# A nanobody against the putative HNH nuclease YajD

The starting design is a nanobody that rests all three CDR loops, and part of its framework, on a patch of helix and loop in YajD, a putative HNH nuclease from Staphylococcaceae.

Target sequence: MKEVNTIPLKKCNKVNCNKLIDFKESYCDEHRHLKNEYKKNYDSLRYERDKMFVRFYNSKQWKDTRRTVMFRDDNLCQNCLRNGLYTKANVVDHVIEVKDDYDKRLDTDNLEALCHECHNNKTIREKKRRAGEG

Starting nanobody: EVQLLESGGGLVQPGGSLRLSCAASGFSFSSSSMYWVRQAPGKGPEWVSTIKKLSGRTYYADSVKGRFTISRDNSKNTLYLQMNSLRAEDTAVYYCAKFDAGDDDSVRPYRGQGTLVTVSS

Backbone model:
């Protein structure tokens, strides 16, 4: 049996609090209420945003638009086509993401068919761009 | 059987113009999106332009946008590419093409023999 002889400590996350706490905790006893308050606010805002996106992607308007774009693009991945490759598309991608400009969510000029690989690569690049600020 | 026959290529000076044609048969031309693809010597294929079925909406590679115009005449089963302000980098064999999606992830291309465009002083 392995026993833990030393538990790493960290500072409480409250600004200007210097209490040392278990590294698994976020706040000391005096500030633990902030953990629940911040979590509740974050989860509520995230839930409402995610709910809006779920409704959009399940909507008839989106499904019809997706079908139209797939037909327009001949089921060909448009990124692969621009690179001289002929690959079957699997998804319809927003050039400008829905969360970045909601008003362009159904604009067919903001949509193109992509294969899974190109779509995944774009998703990874967009996440890095937002995380890296540049 | 799908048949595509490109014509109209030739030797032209920089800044010049050419009009390519593609005679199509063996399929419903009006119901097919049509493509121009080119291949420079020693290079891989490069998409040039698309004219979509039904709507007739057109799309262009950035390298040719503003200089090339794709068009079609469904009554003559003919696809066109008007090429203006030609540059040396436009030198290539030009193919008209159509694509059918296969049952798997495959795409079945159909193209003609191509027509050579040479842009040289």
């Amino acid at each position: 049996m392995k026993e833990v002889n030393t538990i790493p400590l960290k500072k409480c996350n409250k600004v200007n609090c210097n209490k040392l706490i278990d590294f698994k905790e976020s706040y000391c006893d005096e500030h633990r209420h902030l953990k629940n308050e911040y979590k509740k606010n974050y989860d509520s805002l995230r839930y409402e945003r995610d709910k809006m996106f779920v409704r959009f992607y399940n909507s008839k308007q989106w499904k019809d638009t997706r079908r139209t774009v797939m037909f327009r693009d001949d089921n060909l991945c448009q990124n692969c086509l621009r690179n001289g490759l002929y690959t079957k598309a699997n998804v319809v991608d927003h050039v400008i993401e829905v969360k970045d400009d909601y008003d362009k969510r159904l604009d067919t000029d903001n949509l193109e068919a992509l294969c899974h690989e190109c779509h995944n690569n774009k998703t990874i690049r967009e996440k890095k761009r937002r995380a890296g600020e540049g | 059987e799908v048949q595509l026959l490109e014509s109209g290529g030739g030797l032209v000076q920089p800044g010049g113009s050419l009009r390519l044609s593609c005679a199509a048969s063996g399929f419903s031309f009006s119901s097919s999106s049509m493509y121009w693809v080119r291949q420079a010597p020693g290079k891989g294929p490069e998409w040039v332009s698309t004219i979509k079925k039904l709507s007739g909406r057109t799309y262009y590679a950035d390298s040719v946008k503003g200089r090339f115009t794709i068009s079609r005449d469904n009554s003559k089963n003919t696809l066109y590419l008007q090429m203006n302000s030609l540059r040396a980098e436009d030198t290539a064999v030009y193919y008209c093409a159509k694509f059918d999606a296969g049952d798997d992830d495959s795409v079945r291309p159909y193209r003609g023999q191509g027509t050579l465009v040479t842009v040289s002083s």

All structures and changes in binding described here are predictions, not measurements. Residues are numbered sequentially along each chain, without an antibody numbering scheme.

On the charged side of the site, the binder's Ser33 and Tyr35 hydrogen-bond to target Asp74, while its Lys52, Lys53 and Arg57 form salt bridges with target Asp73, Asp74 and Asp109, respectively. Nearby, binder Leu54 lies against target Phe71. On the more hydrophobic side, framework Trp47 covers target Leu81 and Arg82, and Phe99 and Val107 of CDR3 meet target Leu76 and Tyr86.

Each mutant is made from, and compared with, the best design so far, called the parent.

## The end of CDR3

As a result of P109I, predicted affinity increases. Binder Pro109 has no steady contact with the target, whereas isoleucine lies against target Tyr86, probably extending the hydrophobic surface around that ring. The mutant becomes the parent.

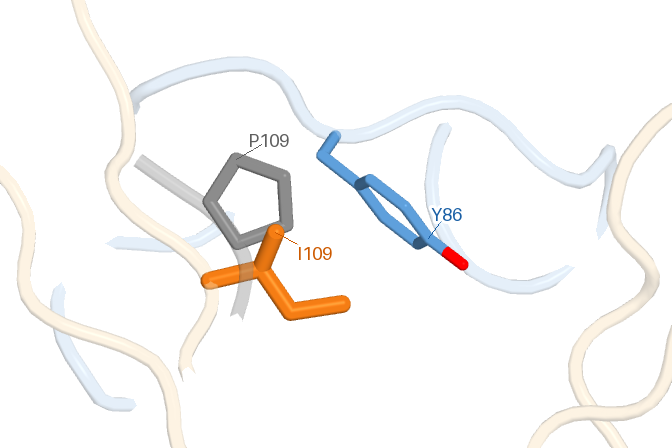
P109I beside target Tyr86, with the old side chain in gray, the new one in orange and the target in blue. Throughout, dashed lines are the polar contacts of just the one model drawn; some don't hold up in repeat predictions, and the text doesn't count them.

## The basic residues of CDR2

Per the model, R57K probably enhances recognition of the target. Both arginine and lysine form a salt bridge with target Asp109, so that pairing alone does not explain the gain. Elsewhere, binder Pro45 comes against target Tyr86, which may reflect a small shift in pose. The edit is kept.

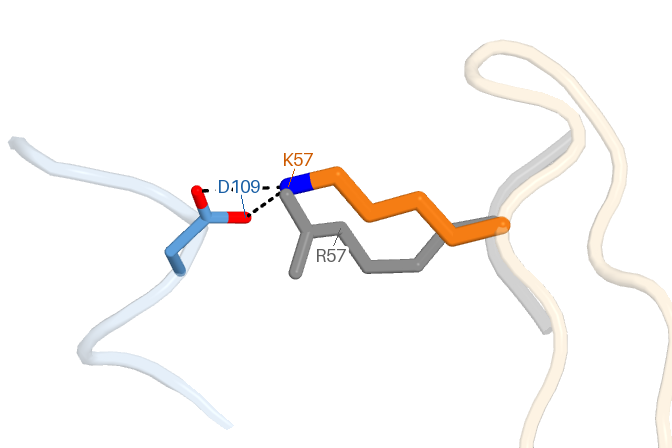
R57K with target Asp109.

K52R seems, by prediction, to hurt binding. Binder Lys52 lies against the target's like-charged Arg72, pairs with Asp73 and hydrogen-bonds to Gln78. Arginine keeps the Arg72 and Asp73 contacts but loses Gln78, perhaps because its broad, flat tip fits less well. The bond from binder Ser33 to target Asp74 and the Pro45 contact also disappear. Lys52 stays.

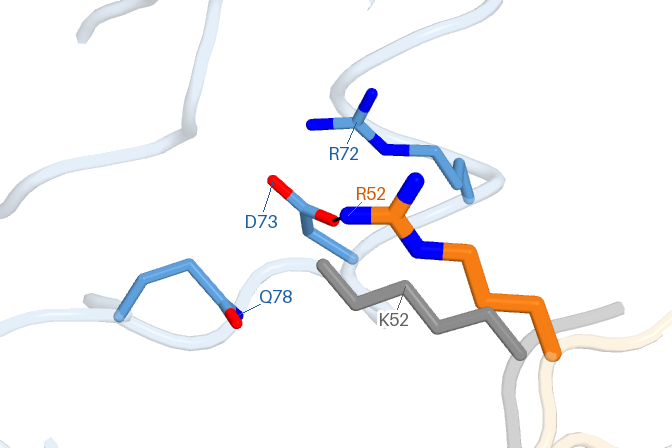
K52R among target Arg72, Asp73 and Gln78.

## CDR1 and CDR3 around the target's loops

The model estimates that Y35W greatly diminishes binding. Tyr35 in CDR1 serves both sides of the site, hydrogen-bonding to target Asp74 while packing against that residue, Leu76 and Leu81. With tryptophan, the nanobody cannot be placed reliably on the target. The missing hydroxyl and the larger ring are both plausible causes, and the parent keeps its tyrosine.

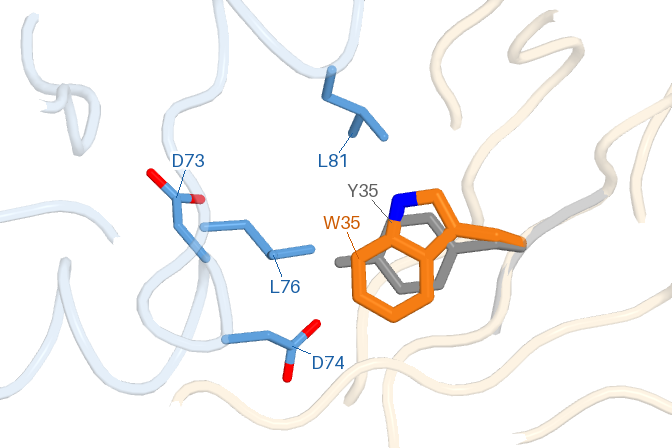
Y35W laid onto the parent's pose, with target Asp73, Asp74, Leu76 and Leu81.

Here is what S33N and G102Q do together: they lower predicted affinity. In CDR1, Asn33 retains serine's hydrogen bonds to target Asp74 and the Arg72 backbone, and adds packing against Asp74. In CDR3, Gln102 retains glycine's backbone bond to target Lys88.

Other contacts shift. Binder Asp105 gains a salt bridge with target Lys88, for example, while binder Tyr35 and Lys53 lose their packing against target Leu76 and Arg72, respectively. The decline cannot be assigned to either edit alone, and neither is kept.

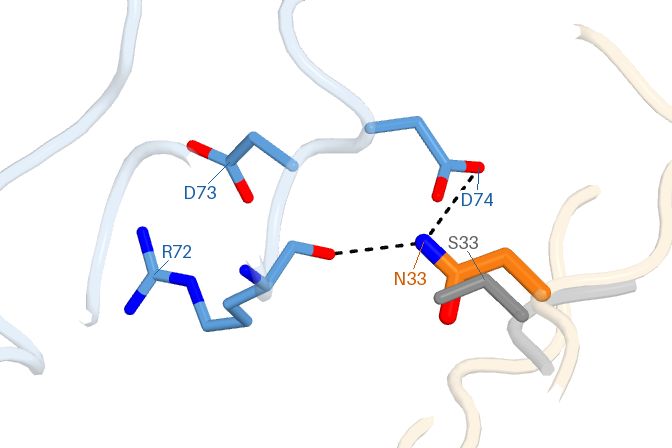
S33N with target Arg72, Asp73 and Asp74.

As a result of V107A, computed affinity falls sharply. Val107 in CDR3 nestles among the target's Leu76, Tyr86, Thr87 and Lys88, and the alanine mutant has no dependable bound arrangement. Removing two methyl groups probably leaves too little side chain to fill this space. Valine stays.

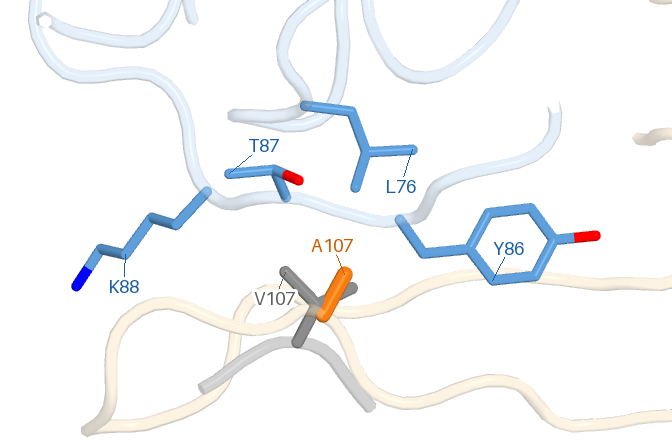
V107A among target Leu76, Tyr86, Thr87 and Lys88.

According to the model, A101V probably improves recognition of the target. This CDR3 position touches target Asn75 and Lys88 before and after the edit, and valine may fill the space between them more fully. Binder Asp105 also gains packing and a salt bridge with target Lys88. The improvement comes despite lost contacts from binder Tyr35, Pro45 and Gly102 to target Leu76, Tyr86 and Lys88, respectively. This mutant is the new parent.

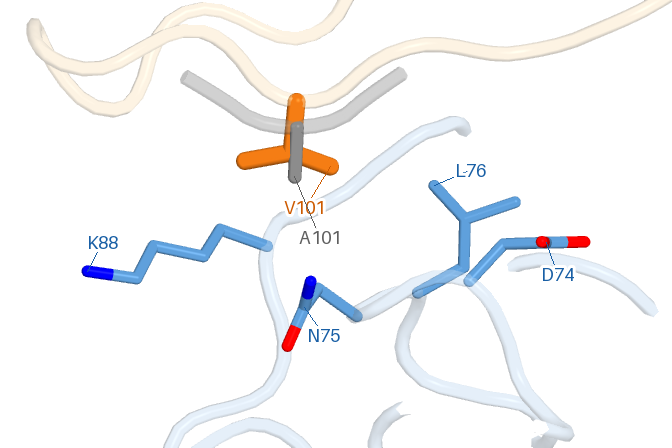
A101V with target Asp74, Asn75, Leu76 and Lys88.

S33E appears to hurt modelled binding severely. The parent's Ser33 hydrogen-bonds to target Asp74, but the mutant yields no trustworthy complex. Glutamate would put a longer, negatively charged side chain beside that aspartate, so crowding and repulsion are both possible. The edit is dropped.

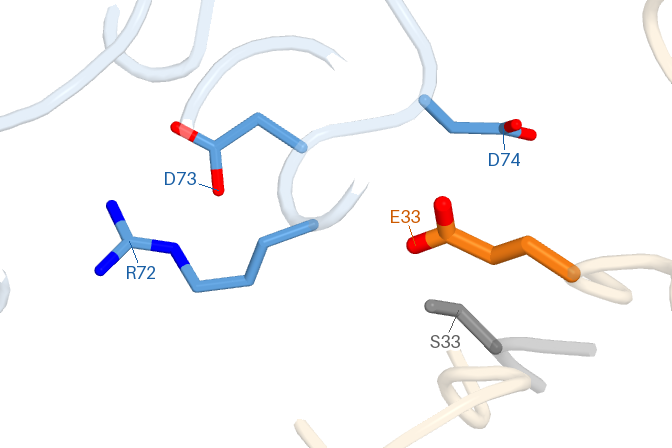
S33E with target Arg72, Asp73 and Asp74.

The model estimates that S33R greatly weakens binding. Arginine might be expected to replace serine's hydrogen bond with a salt bridge to target Asp74, yet no reliable pose emerges. Target Arg72 is close and could repel it. Since both charges fare badly, however, the simpler inference is that there is little room here. Ser33 stays.

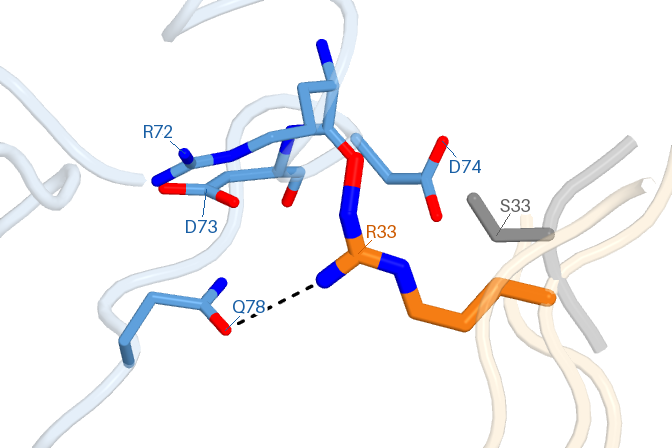
S33R with target Arg72, Asp73, Asp74 and Gln78.

The effect of V101R on this binder is to lower predicted affinity. Where valine packs against target Asn75 and Lys88, arginine only grazes Asn75. Binder Tyr35 gains some packing, but Val107 loses hold of target Tyr86 and Thr87. A long, positive side chain near the target's lysine may unsettle CDR3. Val101 is retained.

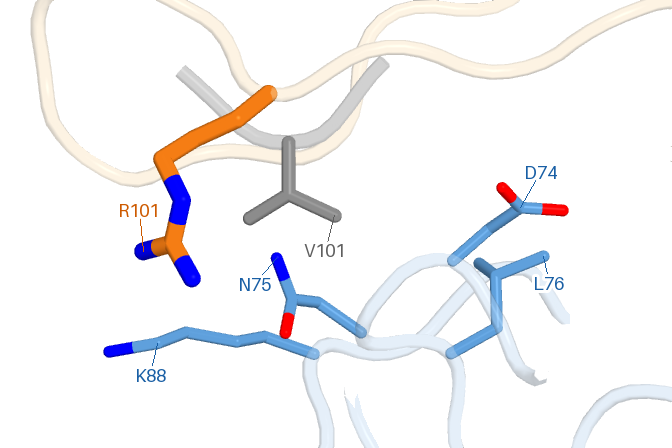
V101R with target Asp74, Asn75, Leu76 and Lys88.

## Around target Tyr86 and Arg72

As a result of I109Y, expected affinity drops steeply. Binder Ile109 rests against target Tyr86, whereas tyrosine scarcely meets it. Aromatic rings can stack favorably, but only at a suitable distance and angle, and this position seems better suited to a branched aliphatic group. The parent is unchanged.

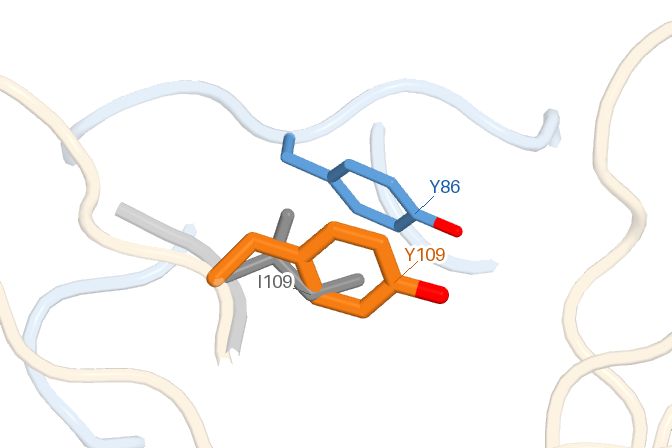
I109Y beside target Tyr86.

Per the model, S55D and I109V together probably enhance recognition of the target. In CDR2, Ser55 has no lasting target contact, while Asp55 just brushes target Arg72 and may offer some electrostatic attraction. In CDR3, Val109 preserves isoleucine's packing against target Tyr86. Binder Tyr35 also gains packing against target Asp74. Neither edit is tested alone, so the gain belongs to the pair, and both are carried forward.

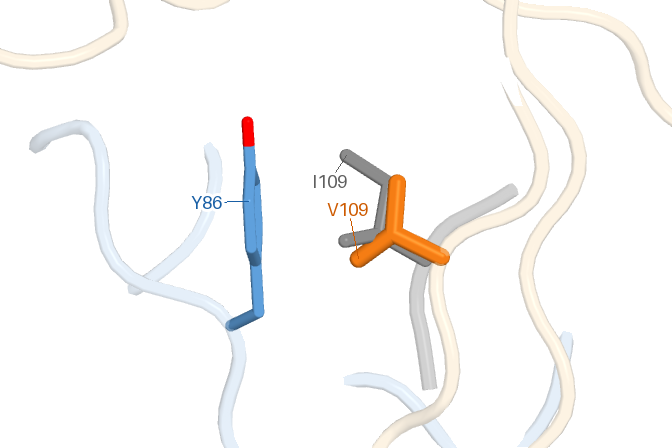
I109V beside target Tyr86.

V107T looks very damaging to predicted binding. The parent's Val107 contacts target Leu76, Tyr86 and Thr87, but threonine retains only Leu76, and binder Val101 loses target Lys88. Threonine has nearly the shape of valine, with a hydroxyl in place of a methyl group. Read alongside the alanine mutant, this suggests that the position needs both bulk and a nonpolar surface. Val107 stays.

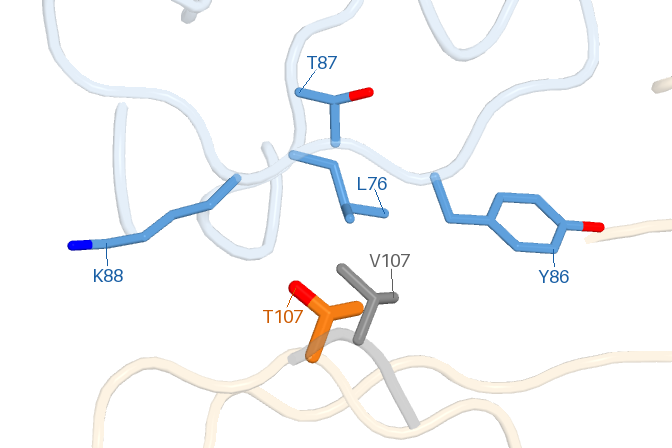
V107T among target Leu76, Tyr86, Thr87 and Lys88.

The model estimates that T50W with K52H greatly diminishes binding. In the parent's CDR2, Thr50 makes only glancing contact with target Leu81, while Lys52 engages target Arg72, Asp73 and Gln78. The double mutant cannot be positioned with confidence. Tryptophan may crowd the interface, and the shorter, mostly neutral histidine may give up the salt bridge, but their effects cannot be separated. Both are discarded.

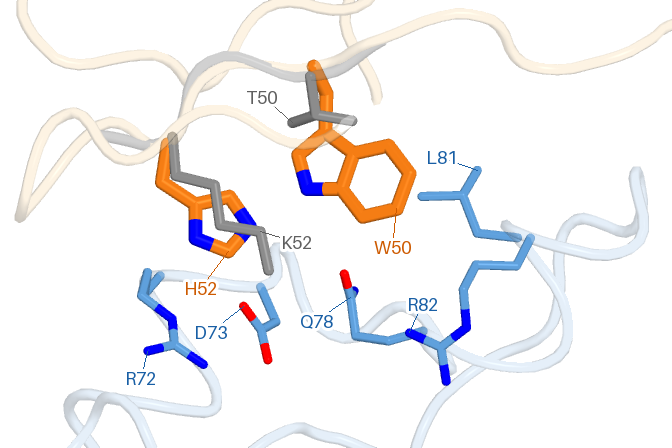
T50W and K52H laid onto the parent's pose, with target Arg72, Asp73, Gln78, Leu81 and Arg82.

## The first half of CDR3

Here is what D103Y does to this binder: it leaves predicted affinity about the same. Neither aspartate nor tyrosine makes a steady target contact, which probably explains why so large a chemical change matters so little. The parent keeps Asp103.

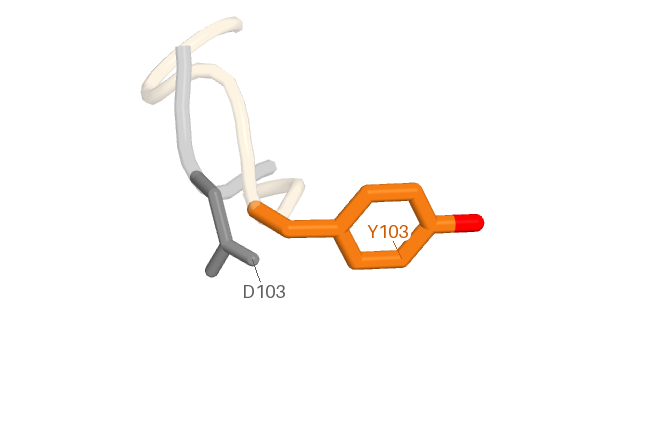
D103Y, with no target residue close enough to be drawn.

As a result of F99W and V101S, computed affinity decreases greatly. Binder Trp99 still meets target Leu76 and Tyr86, as phenylalanine does. Ser101 stays against target Asn75 and adds a hydrogen bond to it, but loses Lys88. Binder Ser33 regains its bond to target Asp74, while Val107 trades target Tyr86 and Thr87 for Lys88.

The added hydrogen bonds apparently do not repay the disturbed packing, although neither edit can be blamed individually. Neither is kept.

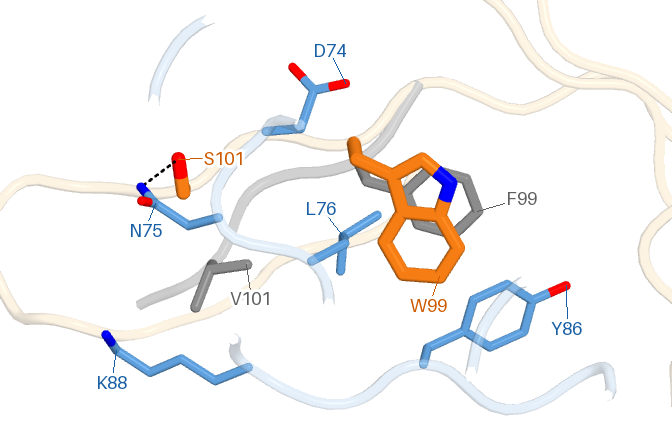
F99W and V101S with target Asp74, Asn75, Leu76, Tyr86 and Lys88.

## The interface as a whole

The best design carries S55D, R57K, A101V and P109V, the last reached by way of isoleucine. It is predicted to bind far better than the starting design, with moderate confidence in the modelled interface.

Final nanobody: EVQLLESGGGLVQPGGSLRLSCAASGFSFSSSSMYWVRQAPGKGPEWVSTIKKLDGKTYYADSVKGRFTISRDNSKNTLYLQMNSLRAEDTAVYYCAKFDVGDDDSVRVYRGQGTLVTVSS

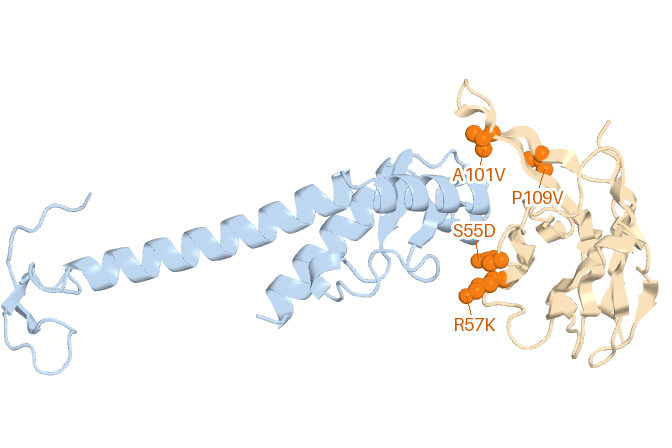
The final complex, with the target in pale blue, the binder in pale orange and the side chains that differ from the start as orange spheres.

On the charged side, the predictions favor lysines at binder positions 52, 53 and 57, facing target Asp73, Asp74 and Asp109. Lysine outranks arginine at both 52 and 57, so charge alone is an incomplete guide. They also favor a small hydrogen-bonding serine at 33 and a tyrosine at 35, which links target Asp74 to the neighboring leucines. The binder's Trp47, Lys53 and Leu54 make contacts but are never varied, and Asp55 is supported only as part of a pair.

Around target Leu76, Tyr86 and Lys88, the predictions favor compact, branched, nonpolar side chains in CDR3: valine at 101 and especially 107, and valine or isoleucine at 109. Binder Phe99 and the salt bridge from Asp105 to target Lys88 complete this surface.

The predictions argue against long charged residues at binder positions 33 and 101, tryptophan at 35, tyrosine at 109, and a smaller or more polar residue at 107. This target appears to reward close fit more than added bulk.